Designing a nanobody against a putative pre-16S rRNA nuclease

The target is a putative pre-16S rRNA nuclease from unclassified Ignavibacteriota, possibly a single domain of it: MSKYKYKRIVCFDYGLKRIGFAVSDELHITVRPHRLFDATSKSLFDDILEELKLQNAGLIVIGQPIRYDGQSSEVLEAIENFREKLSAITKIDVTLYDENFSSKEAMSMMLANGKKKKDRRKKGNLDMTAAAVILRNFINENE

The starting nanobody, numbered sequentially along its chain: DVQLQASGGGSVQAGGSLRLSCVASQNLNDFEFLGWYRQVPGSQRERVALIYKDFINYAGSVEGRFTISRDNAKNSIYLQMNNLKPEDSAVYYCRADTIIFYWGQGTQVTVSS

Predicted structure:
Amino acid sequence: MSKYKYKRIVCFDYGLKRIGFAVSDELHITVRPHRLFDATSKSLFDDILEELKLQNAGLIVIGQPIRYDGQSSEVLEAIENFREKLSAITKIDVTLYDENFSSKEAMSMMLANGKKKKDRRKKGNLDMTAAAVILRNFINENE
Amino acid sequence: DVQLQASGGGSVQAGGSLRLSCVASQNLNDFEFLGWYRQVPGSQRERVALIYKDFINYAGSVEGRFTISRDNAKNSIYLQMNNLKPEDSAVYYCRADTIIFYWGQGTQVTVSS
């Protein structure tokens, strides 16, 4: 991880409709949910490129569900296409990270952070928190 | 209903050149990504070259030998392939993307030693 010192690590939790986005600090100590992207927007990649520049991103992590969890080939193909497009248009390293149970971990993180029941039921909060969980796990495993 | 028709494949000896063409059924400016991919049997399709606005990306194995280009007036994408190697033998596919992506039919390129 010293290669990315003083640049944020960012994480996408890709979905066919919504993409959760989380960021670390520049020393890779903390992670936080940051925003959602609309996966169906015609401006999606422009919006992502602008955000990556704003965050001074040095590494892009994309969550990939473990195949044995019943994930459809449509989502897995879409994730690979997303990774491929990002790697083609940025100079930022892009990596896939195998993750498991991210929605359950996101709910646990929201409960631990004291989020209200109303906020926990918003689909967007779960997606952004899932991206943060993926990023936390990635950083812990790559310390 | 986007249609992409790729052509220009064939057989050539190592060191030779080929030019692939792909004609789209609509204006190329309707697409965000335009590209050429290739596939050998038993493997996944791999990116050869891709255009996103003013960005052009090449796979490392073809950089300096292949050139992607577009002609908006003809709704066409091209791949000029120079100094071909046996390793370049594959079925080549053009691809055009919006929110969803479209593939052309493949065109076979065979490079003999």
């Amino acid at each position: 991880m010293s290669k990315y010192k003083y640049k944020r690590i960012v994480c996408f939790d890709y979905g066919l409709k919504r993409i959760g986005f989380a960021v670390s600090d520049e020393l890779h100590i903390t992670v936080r949910p940051h925003r959602l992207f609309d996966a169906t927007s015609k401006s999606l990649f422009d919006d992502i490129l602008e955000e990556l520049k704003l965050q001074n991103a040095g590494l892009i992590v994309i969550g990939q569900p473990i195949r044995y969890d019943g994930q459809s080939s449509e989502v897995l193909e879409a994730i690979e296409n997303f990774r491929e497009k990002l790697s083609a248009i940025t100079k930022i390293d892009v990596t896939l990270y195998d993750e498991n149970f991210s929605s359950k971990e996101a709910m646990s993180m929201m409960l631990a952070n004291g989020k209200k029941k109303k906020d926990r039921r918003k689909k967007g909060n779960l997606d952004m928190t899932a991206a943060a969980v993926i990023l936390r796990n990635f950083i812990n495993e790559n310390e | 209903d986007v249609q992409l028709q790729a052509s220009g494949g064939g057989s050539v000896q190592a060191g030779g050149s080929l030019r692939l063409s792909c004609v789209a059924s609509q204006n190329l400016n309707d697409f965000e990504f335009l590209g050429w991919y290739r596939q050998v049997p038993g493997s996944q399709r791999e990116r050869v070259a891709l255009i996103y606005k003013d960005f052009i990306n090449y796979a490392g194995s073809v950089e300096g030998r292949f050139t992607i280009s577009r002609d908006n007036a003809k709704n066409s994408i091209y791949l000029q392939m120079n100094n071909l190697k046996p390793e370049d033998s594959a079925v080549y596919y053009c691809r055009a993307d919006t929110i969803i992506f479209y593939w052309g039919q493949g065109t076979q390129v065979t490079v003999s030693s």

Every structure here is a computer model, and every binding outcome is predicted from such models rather than measured.

What happens if we give the binder F33Y/L50F, in CDR1 and CDR2? Predicted affinity falls sharply. In the starting design, our reference, Phe33 lies against the target's Phe45, Lys85 and Ile89, and Leu50 rests on its Ala88. The mutant cannot be placed reliably, so we have no new contacts to read. An added hydroxyl or a bulkier side chain could each disturb this largely nonpolar patch.

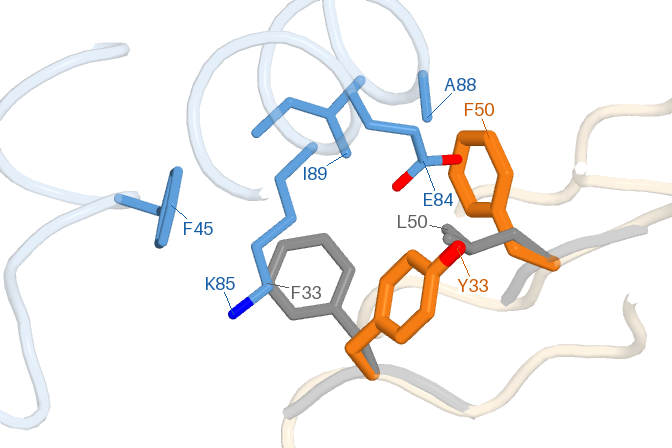
F33Y/L50F laid onto the earlier design's pose, with old side chains gray, new ones orange, and target Phe45, Glu84, Lys85, Ala88 and Ile89 blue. Here and below, any dashes link polar atoms that lie close in one sampled model; the text counts only contacts that most of the models share.

How about Y52L/F55N, both in CDR2? This mutant ranks far lower. The binder's Tyr52 covers target Phe45 and Ile89 and hydrogen-bonds to Asp46, while its Phe55 only grazes Ile89. With both rings gone, no dependable binding arrangement emerges. Too little hydrophobic surface may remain, though we cannot say which swap matters more.

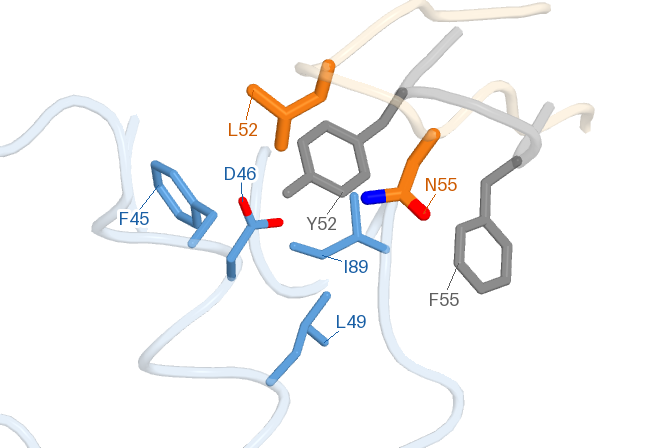
Y52L/F55N beside target Phe45, Asp46, Leu49 and Ile89.

Suppose we try Y52F/F101Q, in CDR2 and CDR3? Predicted binding is improved, and this becomes the reference. Phe52 gives up the hydrogen bond to target Asp46 but adds Leu49 to its contacts with Phe45 and Ile89, so a purely nonpolar ring seems to suit the site. The old Phe101 leaned on target Glu77 and Asn81, whereas Gln101 just brushes Asn81. Elsewhere, binder Arg95 gains a salt bridge to Glu84, Leu50 leaves Ala88, and Glu32 meets Phe45, close to the like-charged Asp46. The two swaps share the credit.

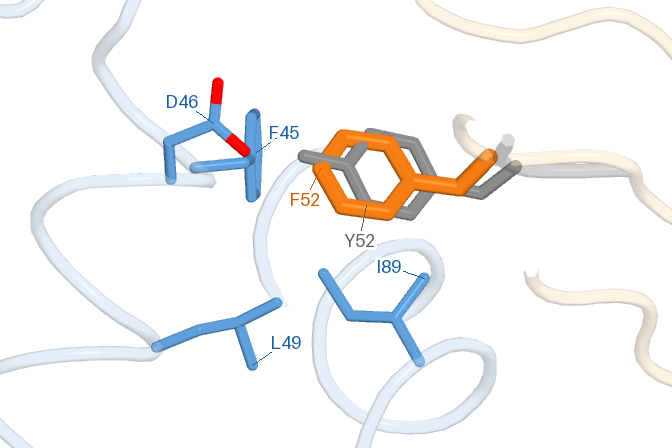
Y52F with target Phe45, Asp46, Leu49 and Ile89.

What do two amides do, E32Q/I99N, in CDR1 and CDR3? Predicted affinity falls. Gln32 removes the like charge near target Asp46 and hydrogen-bonds to the backbone of Lys42, but loses contact with Phe45. Asn99 trades isoleucine's packing against target Thr40 for a hydrogen bond to its backbone. Exposed hydrogen bonds compete with water, so they may not repay the lost packing.

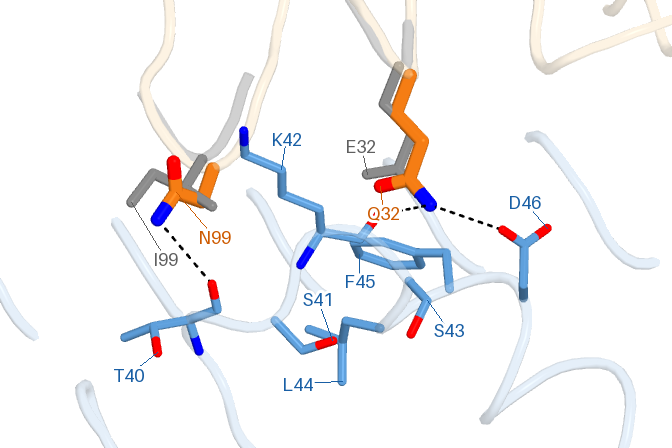
E32Q/I99N along the target stretch from Thr40 to Asp46.

And F55I on its own, in CDR2? The mutant ranks higher and takes over as the reference. Ile55 sits against target Ile89, as Phe55 does in the outgoing reference, and binder Glu32 slips away from Phe45. The contacts do not explain the gain, though a compact, branched side chain may fit this spot more easily.

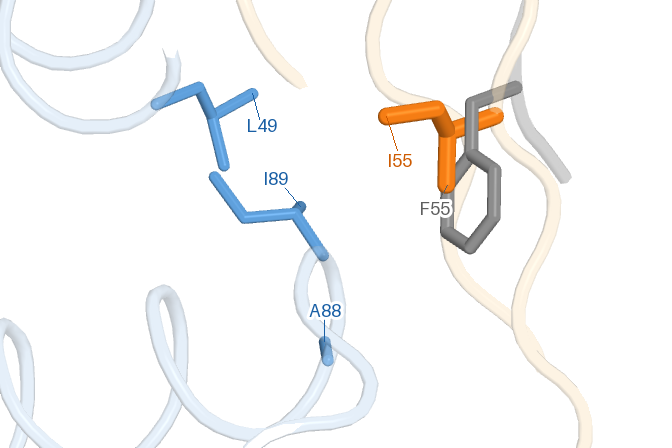
F55I near target Leu49, Ala88 and Ile89.

Now, what should we expect from E32T/R95E, in CDR1 and CDR3? Predicted affinity rises, and we carry both swaps forward. The binder's Arg95 hydrogen-bonds to target Asn81 and pairs with Glu84, but also holds a positive charge near Lys85. Glu95 gives up those bonds and forms a salt bridge with Lys85 instead. Binder Leu50 and Asp97 also settle against that lysine, and Asp97 gains a hydrogen bond to Asn81. Thr32, like the glutamate before it, hardly reaches the target. Turning repulsion into attraction is a plausible explanation, but neither swap is tested alone.

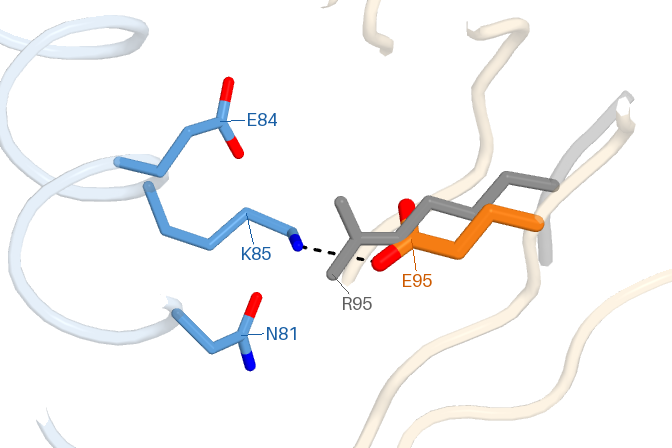
R95E facing target Asn81, Glu84 and Lys85.

Where does K53R/I99T, in CDR2 and CDR3, leave us? Predicted binding is essentially unchanged, and the reference stays. Arg53 keeps the salt bridge that Lys53 makes with target Asp46, though with less packing. Thr99, branched like isoleucine, still rests on target Thr40. Each replacement appears to do much the same job as the original.

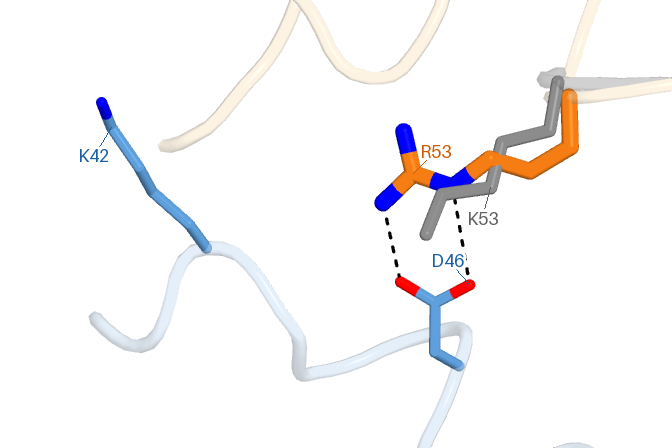
K53R with target Lys42 and Asp46.

What does F33Y do by itself? Predicted binding is greatly reduced. The binder's Tyr33 touches the same target residues as Phe33, namely Phe45, Lys85 and Ile89, so the contacts alone do not account for the drop. Perhaps the hydroxyl is crowded, or buried without a partner. A swap this costly could also have been enough to sink our first mutant.

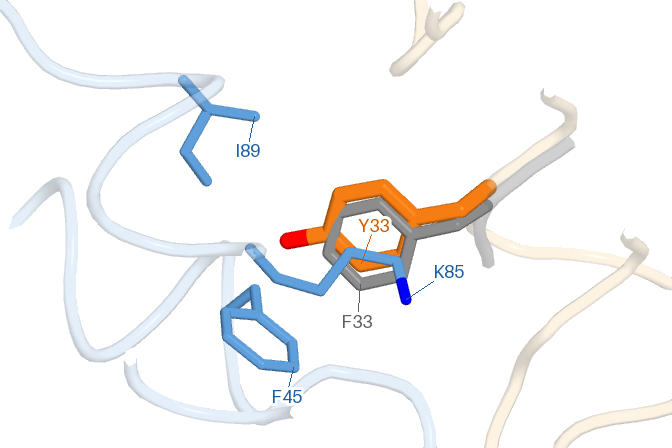
F33Y among target Phe45, Lys85 and Ile89.

And if we take K53R alone? It ranks about level with the reference, which we keep. The salt bridge to target Asp46 survives, and although Arg53 lies less snugly against that residue, binder Phe52 now touches it. Either positive side chain seems to serve. This also suggests that I99T was close to neutral in the earlier pair.

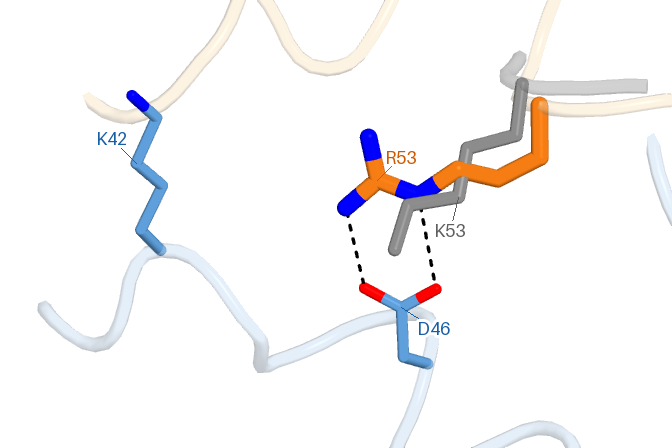
K53R alongside target Lys42 and Asp46.

What comes of I99P/Q101F, both in CDR3? Predicted affinity falls. Pro99 keeps the contact with target Thr40. In the current reference, binder Gln101 hydrogen-bonds to target Asn81, and Phe101 replaces that bond with packing against Glu77 and Asn81. A ring may be a poor match for those polar neighbors, or proline may constrain the loop; this mutant cannot separate the two.

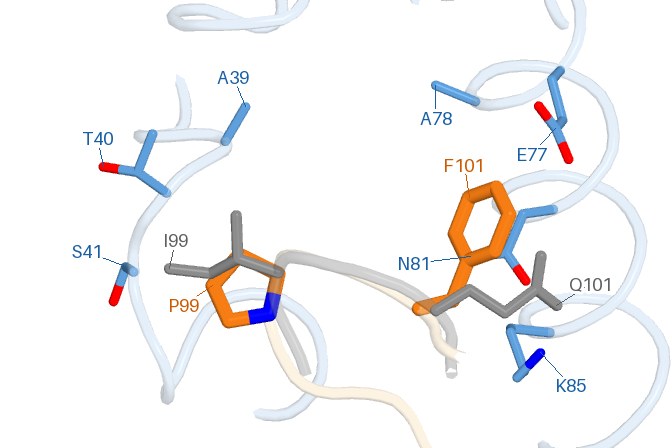
I99P/Q101F with target Ala39, Thr40, Ser41, Glu77, Ala78, Asn81 and Lys85.

How does N57P/I99T fare, in CDR2 and CDR3? There is no real change in predicted binding, so neither swap is kept. Pro57 still touches target Ala88 but cannot make the hydrogen bond that Asn57 offers to its backbone, and Thr99 again stays on Thr40. The binder's framework Arg47 also loses its bond to the backbone of Glu84. Apparently these backbone hydrogen bonds can be spared here.

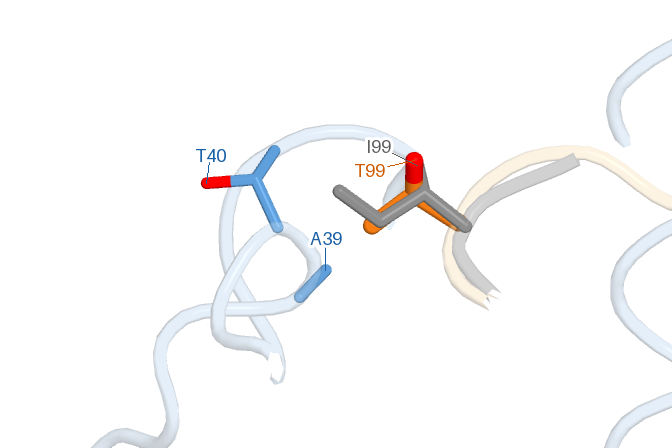
I99T next to target Ala39 and Thr40.

What about N57L/D97N, in the same two loops? The mutant ranks lower. Leu57 loses the hydrogen bond to target Ala88 but touches both Ala88 and Ile89, while binder Ile55 comes off Ile89 and Arg47 loses its packing against Glu84. Asn97 keeps the bond to target Asn81 and the contact with Lys85, but not the salt bridge. Since the proline mutant managed without the bond at 57, the missing charge or leucine's effect on its neighbors is the likelier cause.

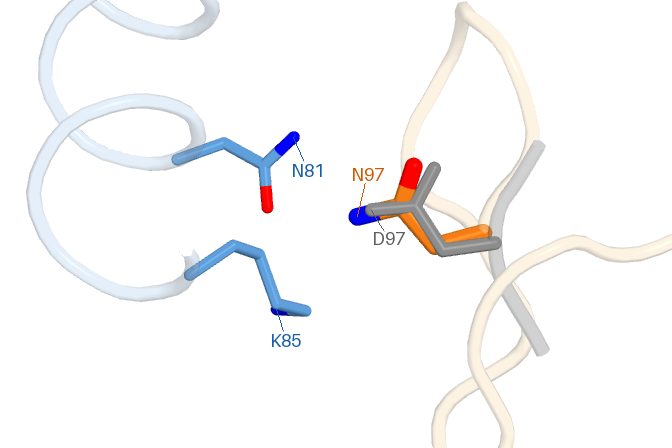
D97N with target Asn81 and Lys85.

Consider F52L/E95D, in CDR2 and CDR3: what would you guess? Predicted affinity drops steeply, and the model finds no trustworthy placement for the binder. In the reference, Phe52 spans target Phe45, Leu49 and Ile89, and Glu95 pairs with Lys85. Leucine may cover too little, and aspartate may not reach. Both mutants with Leu52 fare very badly, which hints that a ring is needed, but each carries another swap.

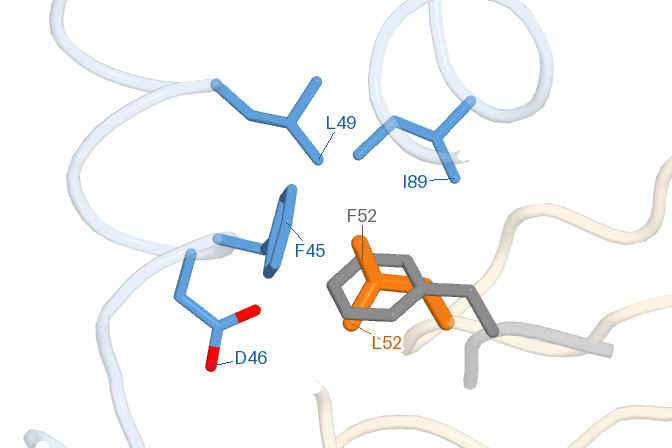
F52L beside target Phe45, Asp46, Leu49 and Ile89.

What is the effect of L50F alone, in CDR2? It ranks far below the reference. The binder's Leu50 lies against target Lys85, whereas Phe50 contacts Ala88 and Ile89. Meanwhile binder Phe33 loses Ile89, and Arg47 loses its hydrogen bond to the backbone of Glu84. The larger ring seems to intrude on space its neighbors use. Each half of our first mutant is thus costly alone, at least in this later design.

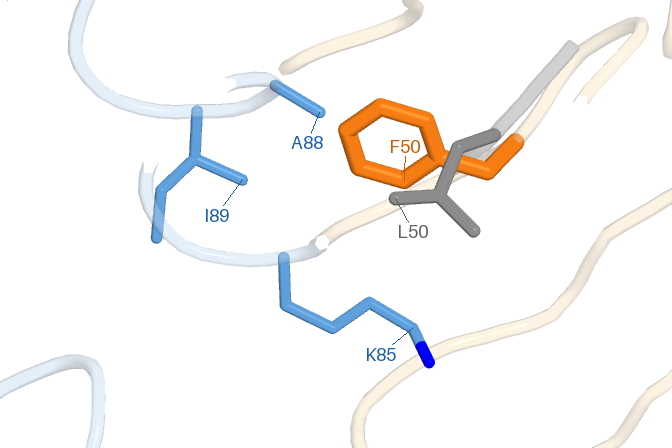
L50F with target Lys85, Ala88 and Ile89.

How does the CDR3 swap Q101Y turn out? Predicted binding is reduced. Tyr101 leans on target Asn81 without the hydrogen bond that glutamine makes, and binder Asp97 loses its packing against Lys85. Glutamine comes out ahead of an aromatic ring in every comparison at this position, which suggests that a flexible polar side chain fits better.

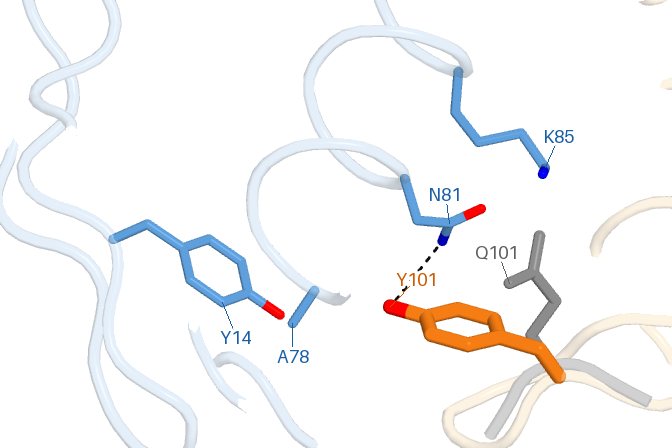
Q101Y with target Tyr14, Ala78, Asn81 and Lys85.

The best design overall therefore carries E32T/Y52F/F55I/R95E/F101Q. It ranks far higher than the start, and its interface is modeled with confidence.

Its sequence is: DVQLQASGGGSVQAGGSLRLSCVASQNLNDFTFLGWYRQVPGSQRERVALIFKDIINYAGSVEGRFTISRDNAKNSIYLQMNNLKPEDSAVYYCEADTIIQYWGQGTQVTVSS

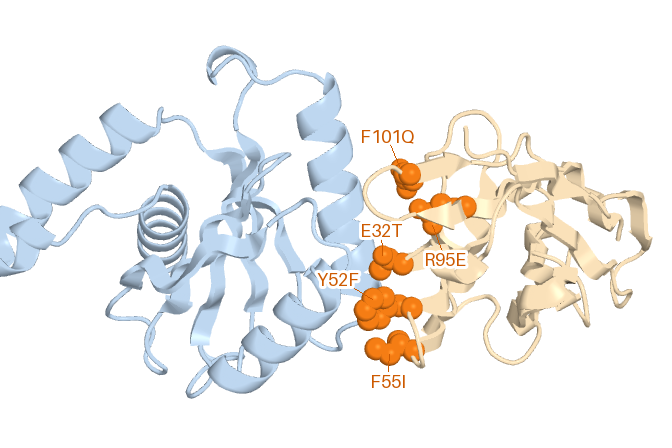
The whole final complex, with the target pale blue, the binder pale orange, and side chains that differ from the start as orange spheres.

So what does this target want from a binder? The predictions favor close nonpolar cover for its helical patch of Phe45, Leu49 and Ile89, supplied by phenylalanines at binder positions 33 and 52 and an isoleucine at 55. Around target Lys85 they favor leucine at 50 and negative charge from Glu95 and Asp97, with Asp97 and Gln101 hydrogen-bonding to Asn81. Target Asp46 pairs equally well with lysine or arginine at 53. The binder's framework Tyr37 and Arg47 hold target Glu84, though neither is varied here. The edges look more forgiving, accepting asparagine or proline at 57 and isoleucine or threonine at 99.

The clearest things to avoid, by these predictions, are tyrosine at 33, phenylalanine at 50 and an aromatic ring at 101. With less certainty, since the evidence comes from paired swaps, they also argue against leucine at 52, a positive charge at 95 and removing the negative charge at 97.